Nanobody substitutions against methylated-DNA--protein-cysteine methyltransferase

The starting design was a nanobody (VHH) with this sequence: EVQVVESGGGLVQPGGSLRLSCAASGFTLGSRYYSMGWYRQAPGNQHERVAIILGLGAEYYPDSVKGRFTISRDNAKNTGYLQMNSLKSEDTAVYYCAAASIGPDGDDYWGQGTQVTVSS

Its target was the DNA repair protein methylated-DNA--protein-cysteine methyltransferase from Bacillota: MYYDEVDSPLGTITLIGDQTNLFSLFYGTFIENQMDVINWCQKHGLPTDMTQSSNHFTSAIHQLDEYFQGKRQTFSISYQLFGTTFQKKVWHALIKNVPFGDIWSYKDLAEQVGSPKAVRAIGGAMNKNPISIIVPCHRVIGTSGKLVGYGSGVDKKQYLLQLEKGKS

Predicted complex (target, then binder):
Amino acid sequence: MYYDEVDSPLGTITLIGDQTNLFSLFYGTFIENQMDVINWCQKHGLPTDMTQSSNHFTSAIHQLDEYFQGKRQTFSISYQLFGTTFQKKVWHALIKNVPFGDIWSYKDLAEQVGSPKAVRAIGGAMNKNPISIIVPCHRVIGTSGKLVGYGSGVDKKQYLLQLEKGKS
Amino acid sequence: EVQVVESGGGLVQPGGSLRLSCAASGFTLGSRYYSMGWYRQAPGNQHERVAIILGLGAEYYPDSVKGRFTISRDNAKNTGYLQMNSLKSEDTAVYYCAAASIGPDGDDYWGQGTQVTVSS
Repeated sequence: MYYDEVDSPLGTITLIGDQTNLFSLFYGTFIENQMDVINWCQKHGLPTDMTQSSNHFTSAIHQLDEYFQGKRQTFSISYQLFGTTFQKKVWHALIKNVPFGDIWSYKDLAEQVGSPKAVRAIGGAMNKNPISIIVPCHRVIGTSGKLVGYGSGVDKKQYLLQLEKGKS
Repeated sequence: EVQVVESGGGLVQPGGSLRLSCAASGFTLGSRYYSMGWYRQAPGNQHERVAIILGLGAEYYPDSVKGRFTISRDNAKNTGYLQMNSLKSEDTAVYYCAAASIGPDGDDYWGQGTQVTVSS
């Protein structure tokens, strides 16, 4: 398993993956999150030995830099999602249906995944997003405009939404 | 206490314009911690969001009104606005202003509504 760190306007971002696929993208340093990363890898049957390697993430880091500069709207990164069947259904629905510069409500997402009463479970899936930004959980807001359900906090969610409208 | 009150509704002909006002109290319009939005409900329908402005100023519109409706705010008057142009009969509804704390523990607050009728 490989990791690397990149600086961003939202602080340090850590990338986790193998030779081919990105598995996780999260805010904070690897050291700050090392125990959580080990536990996450064990839960999903992944190796826990990590080697820092920028070579495995050159394209992902470049694309993230372009995104934060407002120069990129879509990503072309090989990734693999680890989670429950329901969580992956939620994350795939976001990737497919909520492009750069758009927003959905929790109700819209609940209807799309065929579980209109599952708004709380959707919030749980959003908080467990393994690949922030690329899985666009930041684009889902409450019907009245609340920015709840983003695992990395309201301030980061608001920053990303402003960036995508060109007002950061 | 957070409160919003709408005004500016009325009867207008197709192709006409109206400007709705949303007077806010109990929070500062333009605070990064509050969003403000406009919603409408026609008889027998659910609420539809027609505009929202987030705390840092990002604006969102559904395709049904994009290019015709504009949300704005005047922070000196602590008042939000919805400019509605090129009005159509399908825009006939009760229009609501709502404010929401963007944080996890905040409530949302709705006005009483103002009727907009688009009829020849």

All structures and binding changes were computed predictions, not laboratory measurements. Numbering runs sequentially along each chain rather than by an antibody scheme, and residues are the binder's unless marked as the target's.

In the starting model, CDR2 lay against target Ile103 and the helix carrying target Gln158, Leu161, Gln162 and Lys165. CDR3 followed the target's Ser144–Leu147 loop, with Ile102 pairing backbone to backbone with target Leu147. Framework Tyr39 and Arg49 hydrogen-bonded to the backbone of target Thr143, Gln46 reached target Lys107, and Arg32 in CDR1 formed a salt bridge with target Asp155. Each candidate was built from, and compared with, the best design so far, called the reference.

1. The Ile52→Leu, Ala58→Asn candidate was predicted to associate less readily than the reference. In CDR2, Ile52 had only grazed the target, while Ala58 had nestled against target Gln162 and Lys165. The candidate could not be placed reliably, and neither substitution could be singled out. Both were dropped.

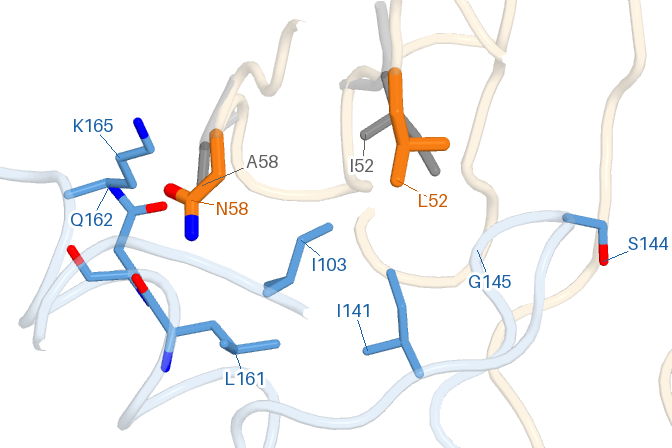
Ile52→Leu and Ala58→Asn, with old side chains in gray, new ones in orange, and target residues including Ile103, Ile141, Gln162 and Lys165 in blue. These views use one predicted model apiece and draw its polar contacts as dashes; the description keeps to bonds found in a majority of the models.

2. Given Gly103→Tyr and Pro104→Glu in CDR3, predicted binding rose. The old residues had merely brushed target Val148 and Val154. Tyr103 now rested on target Val154 and made a backbone hydrogen bond to target Lys146, while Glu104 lay against target Val148. Covering these valines may have outweighed the loss of Gly55's hydrogen bond to target Gln158. The pair entered the reference together.

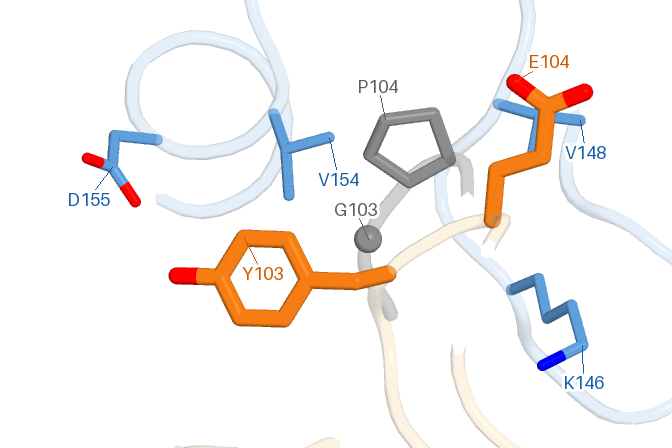
Gly103→Tyr and Pro104→Glu beside target Lys146, Val148, Val154 and Asp155.

3. Ile52→Tyr was predicted to favor complex formation. Where isoleucine had hardly reached, tyrosine packed against target Ile103, Ile141 and Gly145 and hydrogen-bonded to that glycine's backbone. A long aromatic side chain with a polar tip seemed to suit this hydrophobic patch edged by backbone. Arg49 also gained contact with target Ile103, although Asp108 lost a salt bridge to target Lys146. Tyr52 was kept.

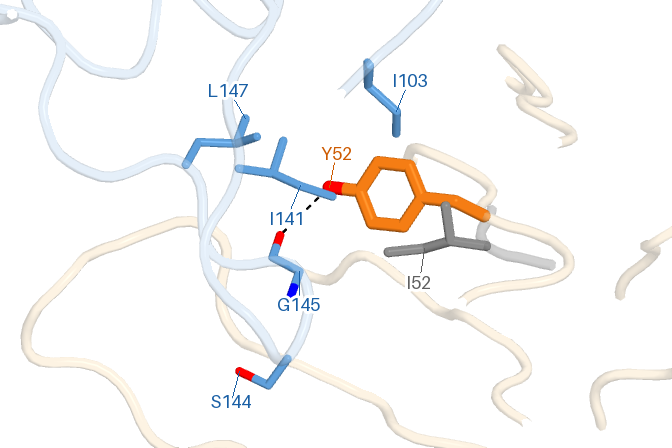
Ile52→Tyr among target Ile103, Ile141 and Gly145.

4. After Tyr52→Ile and Gly106→Glu, modelled binding was reduced. Position 52 gave up its packing and hydrogen bond, whereas Glu106 in CDR3 preserved the backbone bond to target Lys146. The contacts pointed to the missing tyrosine, though this pair did not isolate it. The reference stood.

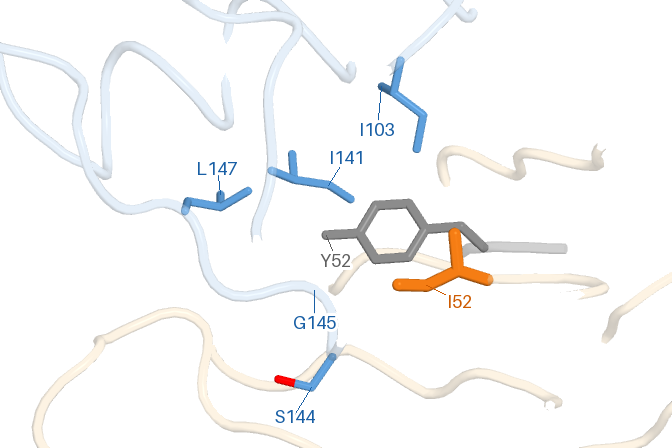
Tyr52→Ile near target Ile103, Ile141 and Gly145.

5. The expected effect of Leu56→Thr was much weaker binding. This CDR2 leucine had leaned on target Gln162, and the candidate had no dependable pose. A shorter, more polar side chain may have covered the glutamine's carbon stem poorly. Leu56 stayed.

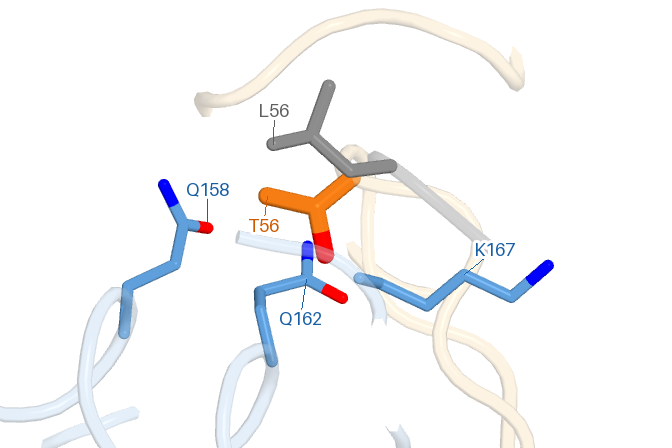
Leu56→Thr laid onto the reference pose, with target Gln158, Gln162 and Lys167.

6. With Tyr33→Asn and Asp108→Glu, predicted binding improved. Position 33 in CDR1 had no steady target contact in either form. Glu108 in CDR3 kept aspartate's packing and hydrogen bond to target Ser144 and added a salt bridge to target Lys146, plausibly through its longer reach. Tyr39 also gained a bond to the backbone of target Ser144, and Leu56 met target Lys167. An indirect contribution from Asn33 remained possible, and both substitutions were carried forward.

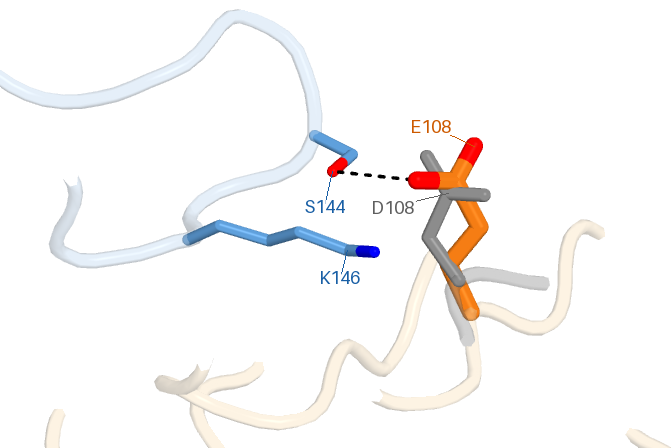
Asp108→Glu beside target Ser144 and Lys146.

7. The Ala58→Gly candidate was predicted to associate far less readily than the reference. Alanine had packed against target Gln162 and Lys165, with a backbone hydrogen bond to the former; glycine only skimmed the lysine. The Glu108 salt bridge disappeared too. Removing the methyl group probably cost packing and loosened CDR2, and Ala58 was retained.

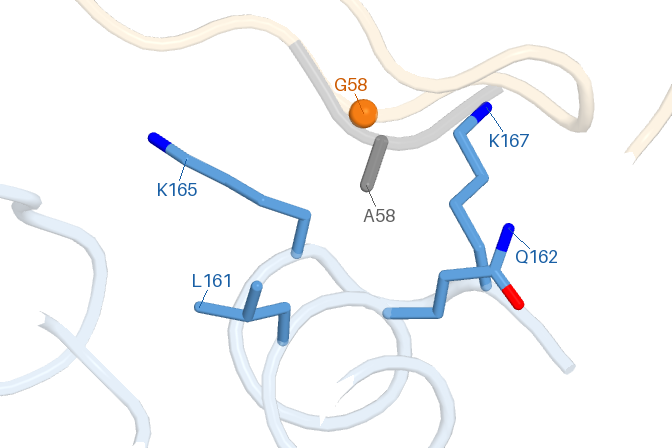
Ala58→Gly near target Leu161, Gln162, Lys165 and Lys167.

8. Given Leu56→Gly and Tyr60→Pro, computed binding dropped sharply. Leu56 had contacted target Gln162 and Lys167. Tyr60, also in CDR2, had spread across target Gly101, Asp102, Ile103, Leu161 and Lys165, hydrogen-bonding to the leucine's backbone. No reliable pose emerged. Either substitution could have stripped away packing or disturbed the backbone, and both were discarded.

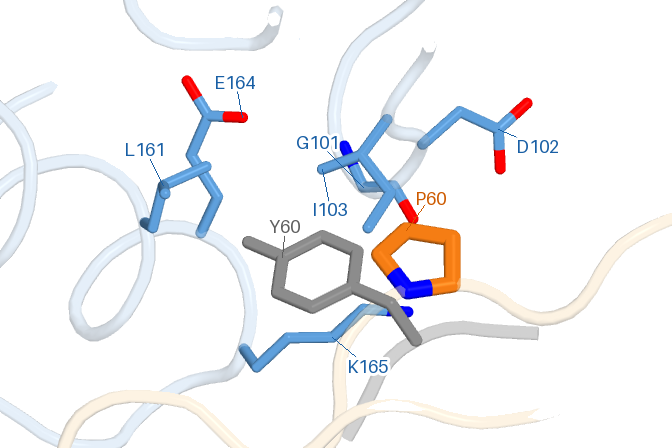
Tyr60→Pro laid onto the reference pose, with target Asp102, Ile103, Leu161 and Lys165.

9. Gly106→Thr was predicted to disfavor complex formation. Threonine lost glycine's backbone hydrogen bond to target Lys146. Asp105 picked up such a bond, but Ala100 came away from target Ser144 and Tyr39 lost its bond to target Thr143. Since Glu106 had preserved the bond to the lysine, threonine's branching near the backbone may have shifted the loop. Gly106 stayed.

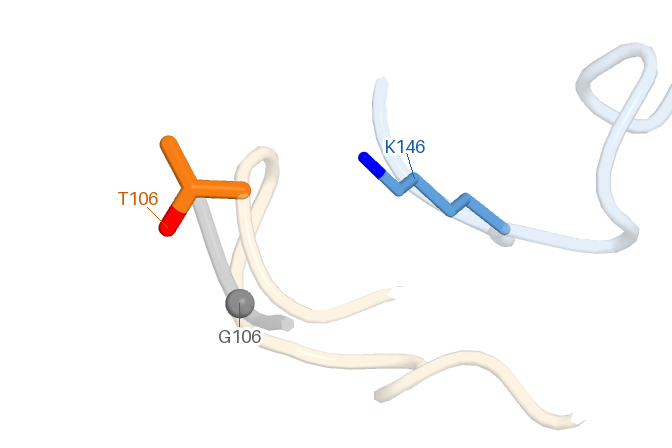
Gly106→Thr beside target Lys146, with the reference binder laid onto the candidate's pose.

10. After Leu56→His, modelled binding was greatly reduced. Leucine had lain against target Gln162 and Lys167, while the candidate's placement was uncertain. Together with the threonine result, this suggested that these polar residues offered their carbon stems to a nonpolar partner of leucine's shape. The reference was unchanged.

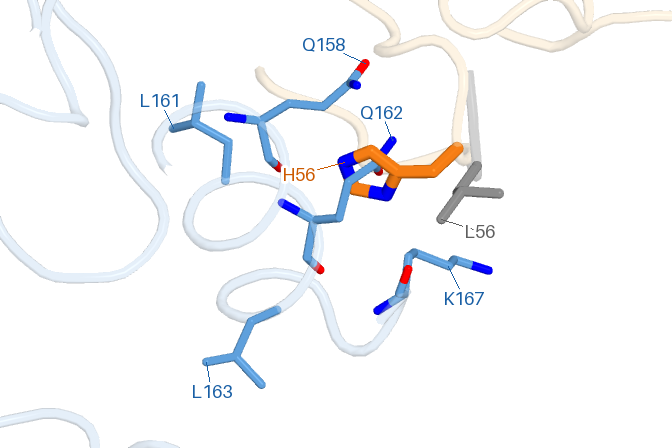
Leu56→His laid onto the reference pose, with target Gln158, Gln162 and Lys167.

11. The expected effect of Tyr52→Gln with Leu54→Ile was far weaker binding. Tyr52 had covered target Ile103 and Ile141, and its CDR2 neighbor Leu54 had sat on target Leu161 and Gln162. Losing the ring or moving the aliphatic branch might have spoiled the fit, but there was no trustworthy pose to show how. Neither was kept.

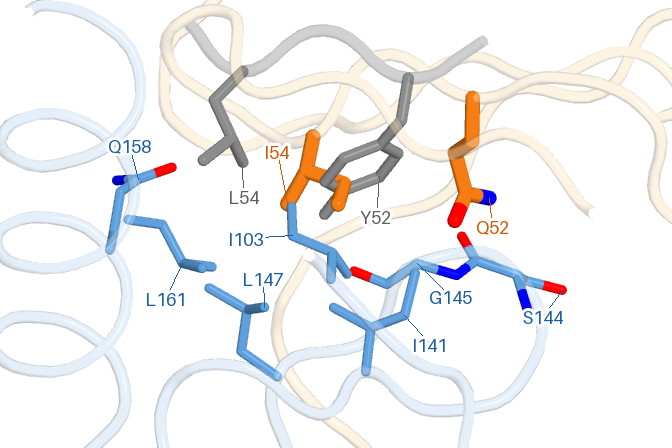
Tyr52→Gln and Leu54→Ile with target Ile103, Ile141, Gly145 and Leu161.

12. With Gly57→Leu and Glu59→Thr in CDR2, predicted binding weakened greatly. Gly57 had made only glancing contact, and Glu59 had bonded to target Lys165 through its backbone. These contacts did not explain so large a loss, and the new pose was unresolved. The turn may have needed glycine's flexibility. Both substitutions were set aside.

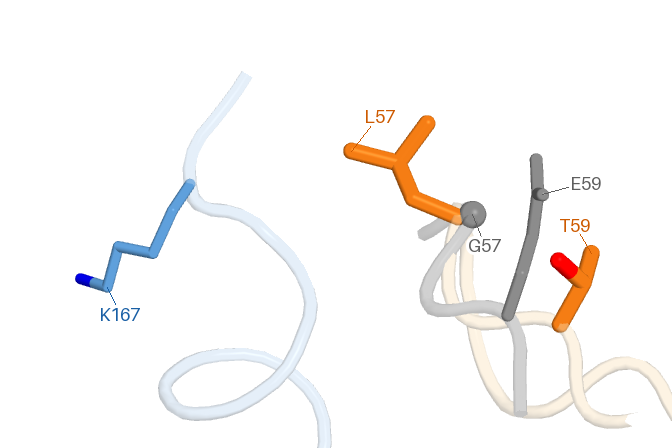
Gly57→Leu and Glu59→Thr near target Lys167.

13. The Tyr52→Ile candidate was predicted to associate less readily than the reference. Close packing on target Ile103 and Ile141 vanished, as did the hydrogen bond to target Gly145. New backbone bonds from Ser101 and Tyr103 to target Lys146 apparently did not compensate. Made alone, this reversal supported the reading of candidate 4, and Tyr52 remained.

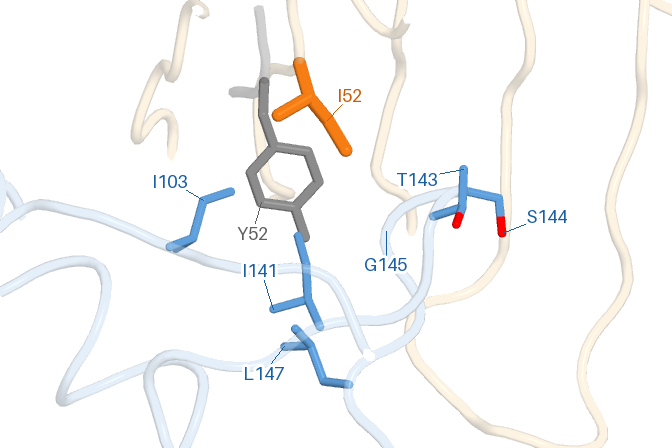
Tyr52→Ile with target Ile103, Ile141, Thr143 and Gly145.

14. Given Glu108→Gly, computed binding fell steeply. Glycine kept only faint contact with target Ser144, losing the hydrogen bond, the packing and the salt bridge to target Lys146. An acidic side chain able to reach both the hydroxyl and the amine appeared important here. Glu108 was retained.

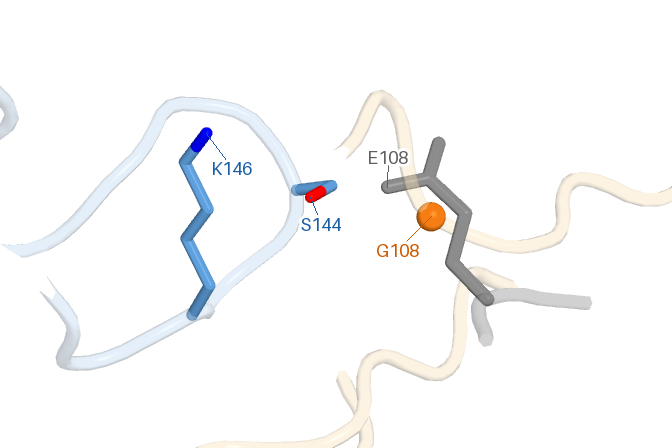
Glu108→Gly beside target Ser144 and Lys146.

15. Arg32→Glu was predicted to favor complex formation. In the reference, Arg32 no longer held its initial salt bridge to target Asp155, and both arginine and glutamate only grazed target Gln158. The contacts did not explain the gain, though a longer-range effect of reversing the charge was conceivable. Glu32 joined the reference.

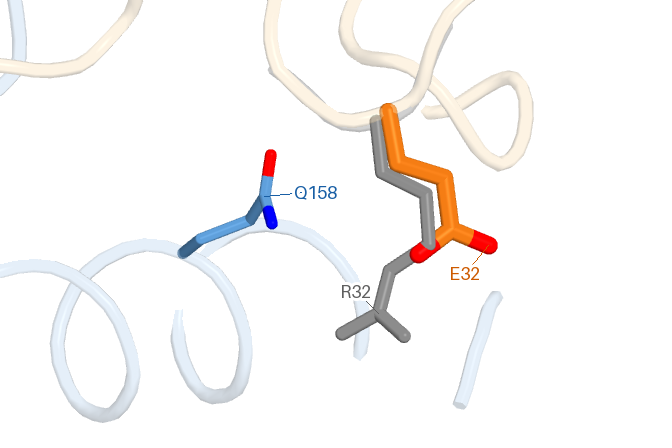
Arg32→Glu near target Gln158.

16. After Ser35→Arg in CDR1, modelled binding was much reduced. Serine had hydrogen-bonded to the backbone of target Gly145, and the candidate could not be positioned with confidence. Arginine was probably too bulky for a site so close to the target's main chain. Ser35 stayed.

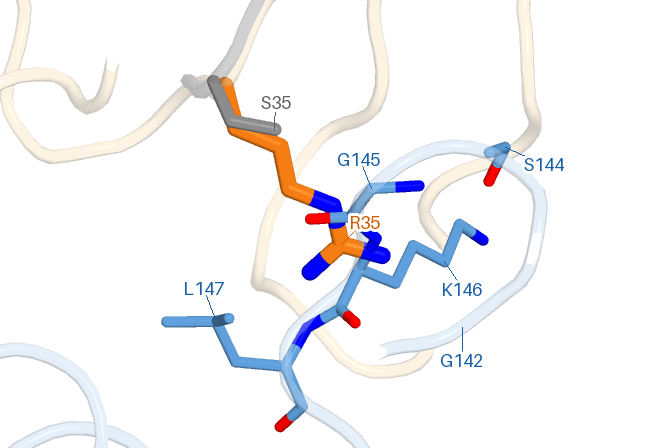
Ser35→Arg laid onto the reference pose, with target Ser144, Gly145 and Lys146.

17. The expected effect of Tyr52→Ile with Glu108→Asp was much weaker binding. Isoleucine again fell short of the hydrophobic patch. Asp108 kept the hydrogen bond to target Ser144 and the salt bridge to target Lys146 but no longer packed against either. The loss exceeded that from Tyr52→Ile alone, suggesting that glutamate's length mattered alongside its charge, although that earlier candidate lacked Glu32. Neither reversal was kept.

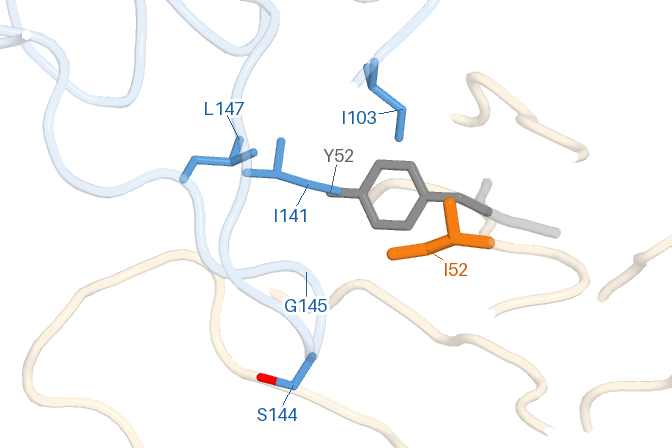
Tyr52→Ile among target Ile103, Ile141, Ser144 and Gly145.

Candidate 15 was the best overall, with a confidently modelled interface and far better predicted binding than the start. It carried Arg32→Glu, Tyr33→Asn, Ile52→Tyr, Gly103→Tyr, Pro104→Glu and Asp108→Glu.

Final sequence: EVQVVESGGGLVQPGGSLRLSCAASGFTLGSENYSMGWYRQAPGNQHERVAYILGLGAEYYPDSVKGRFTISRDNAKNTGYLQMNSLKSEDTAVYYCAAASIYEDGDEYWGQGTQVTVSS

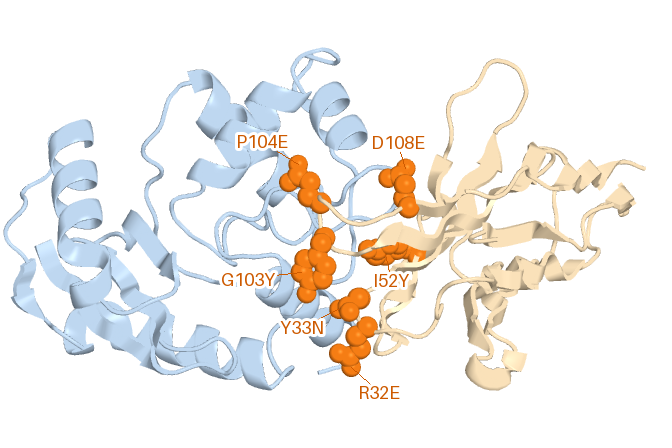
The whole final complex, with the target in pale blue, the binder in pale orange and side chains that differ from the start as orange spheres.

The predictions favored a binder that held the target's helix and hydrophobic patch with CDR2 and its Ser144–Val148 loop with CDR3. The best-supported choices were tyrosine at 52, spanning target Ile103, Ile141 and the Gly145 backbone, and glutamate at 108, reaching target Ser144 and Lys146. Around target Gln162, they favored nonpolar leucine at 56 and alanine's methyl group at 58. Leu54, Gly57, Glu59 and Tyr60, along with Tyr103 and Glu104 over the target's valines, had support only from paired substitutions. Glutamate was preferred to arginine at 32 for no evident structural reason. The predictions weighed against shortening 52, 58 or 108, putting polar residues at 56, and placing a bulky side chain at 35 or a branched one at 106, where small residues hydrogen-bonded to the target's loop.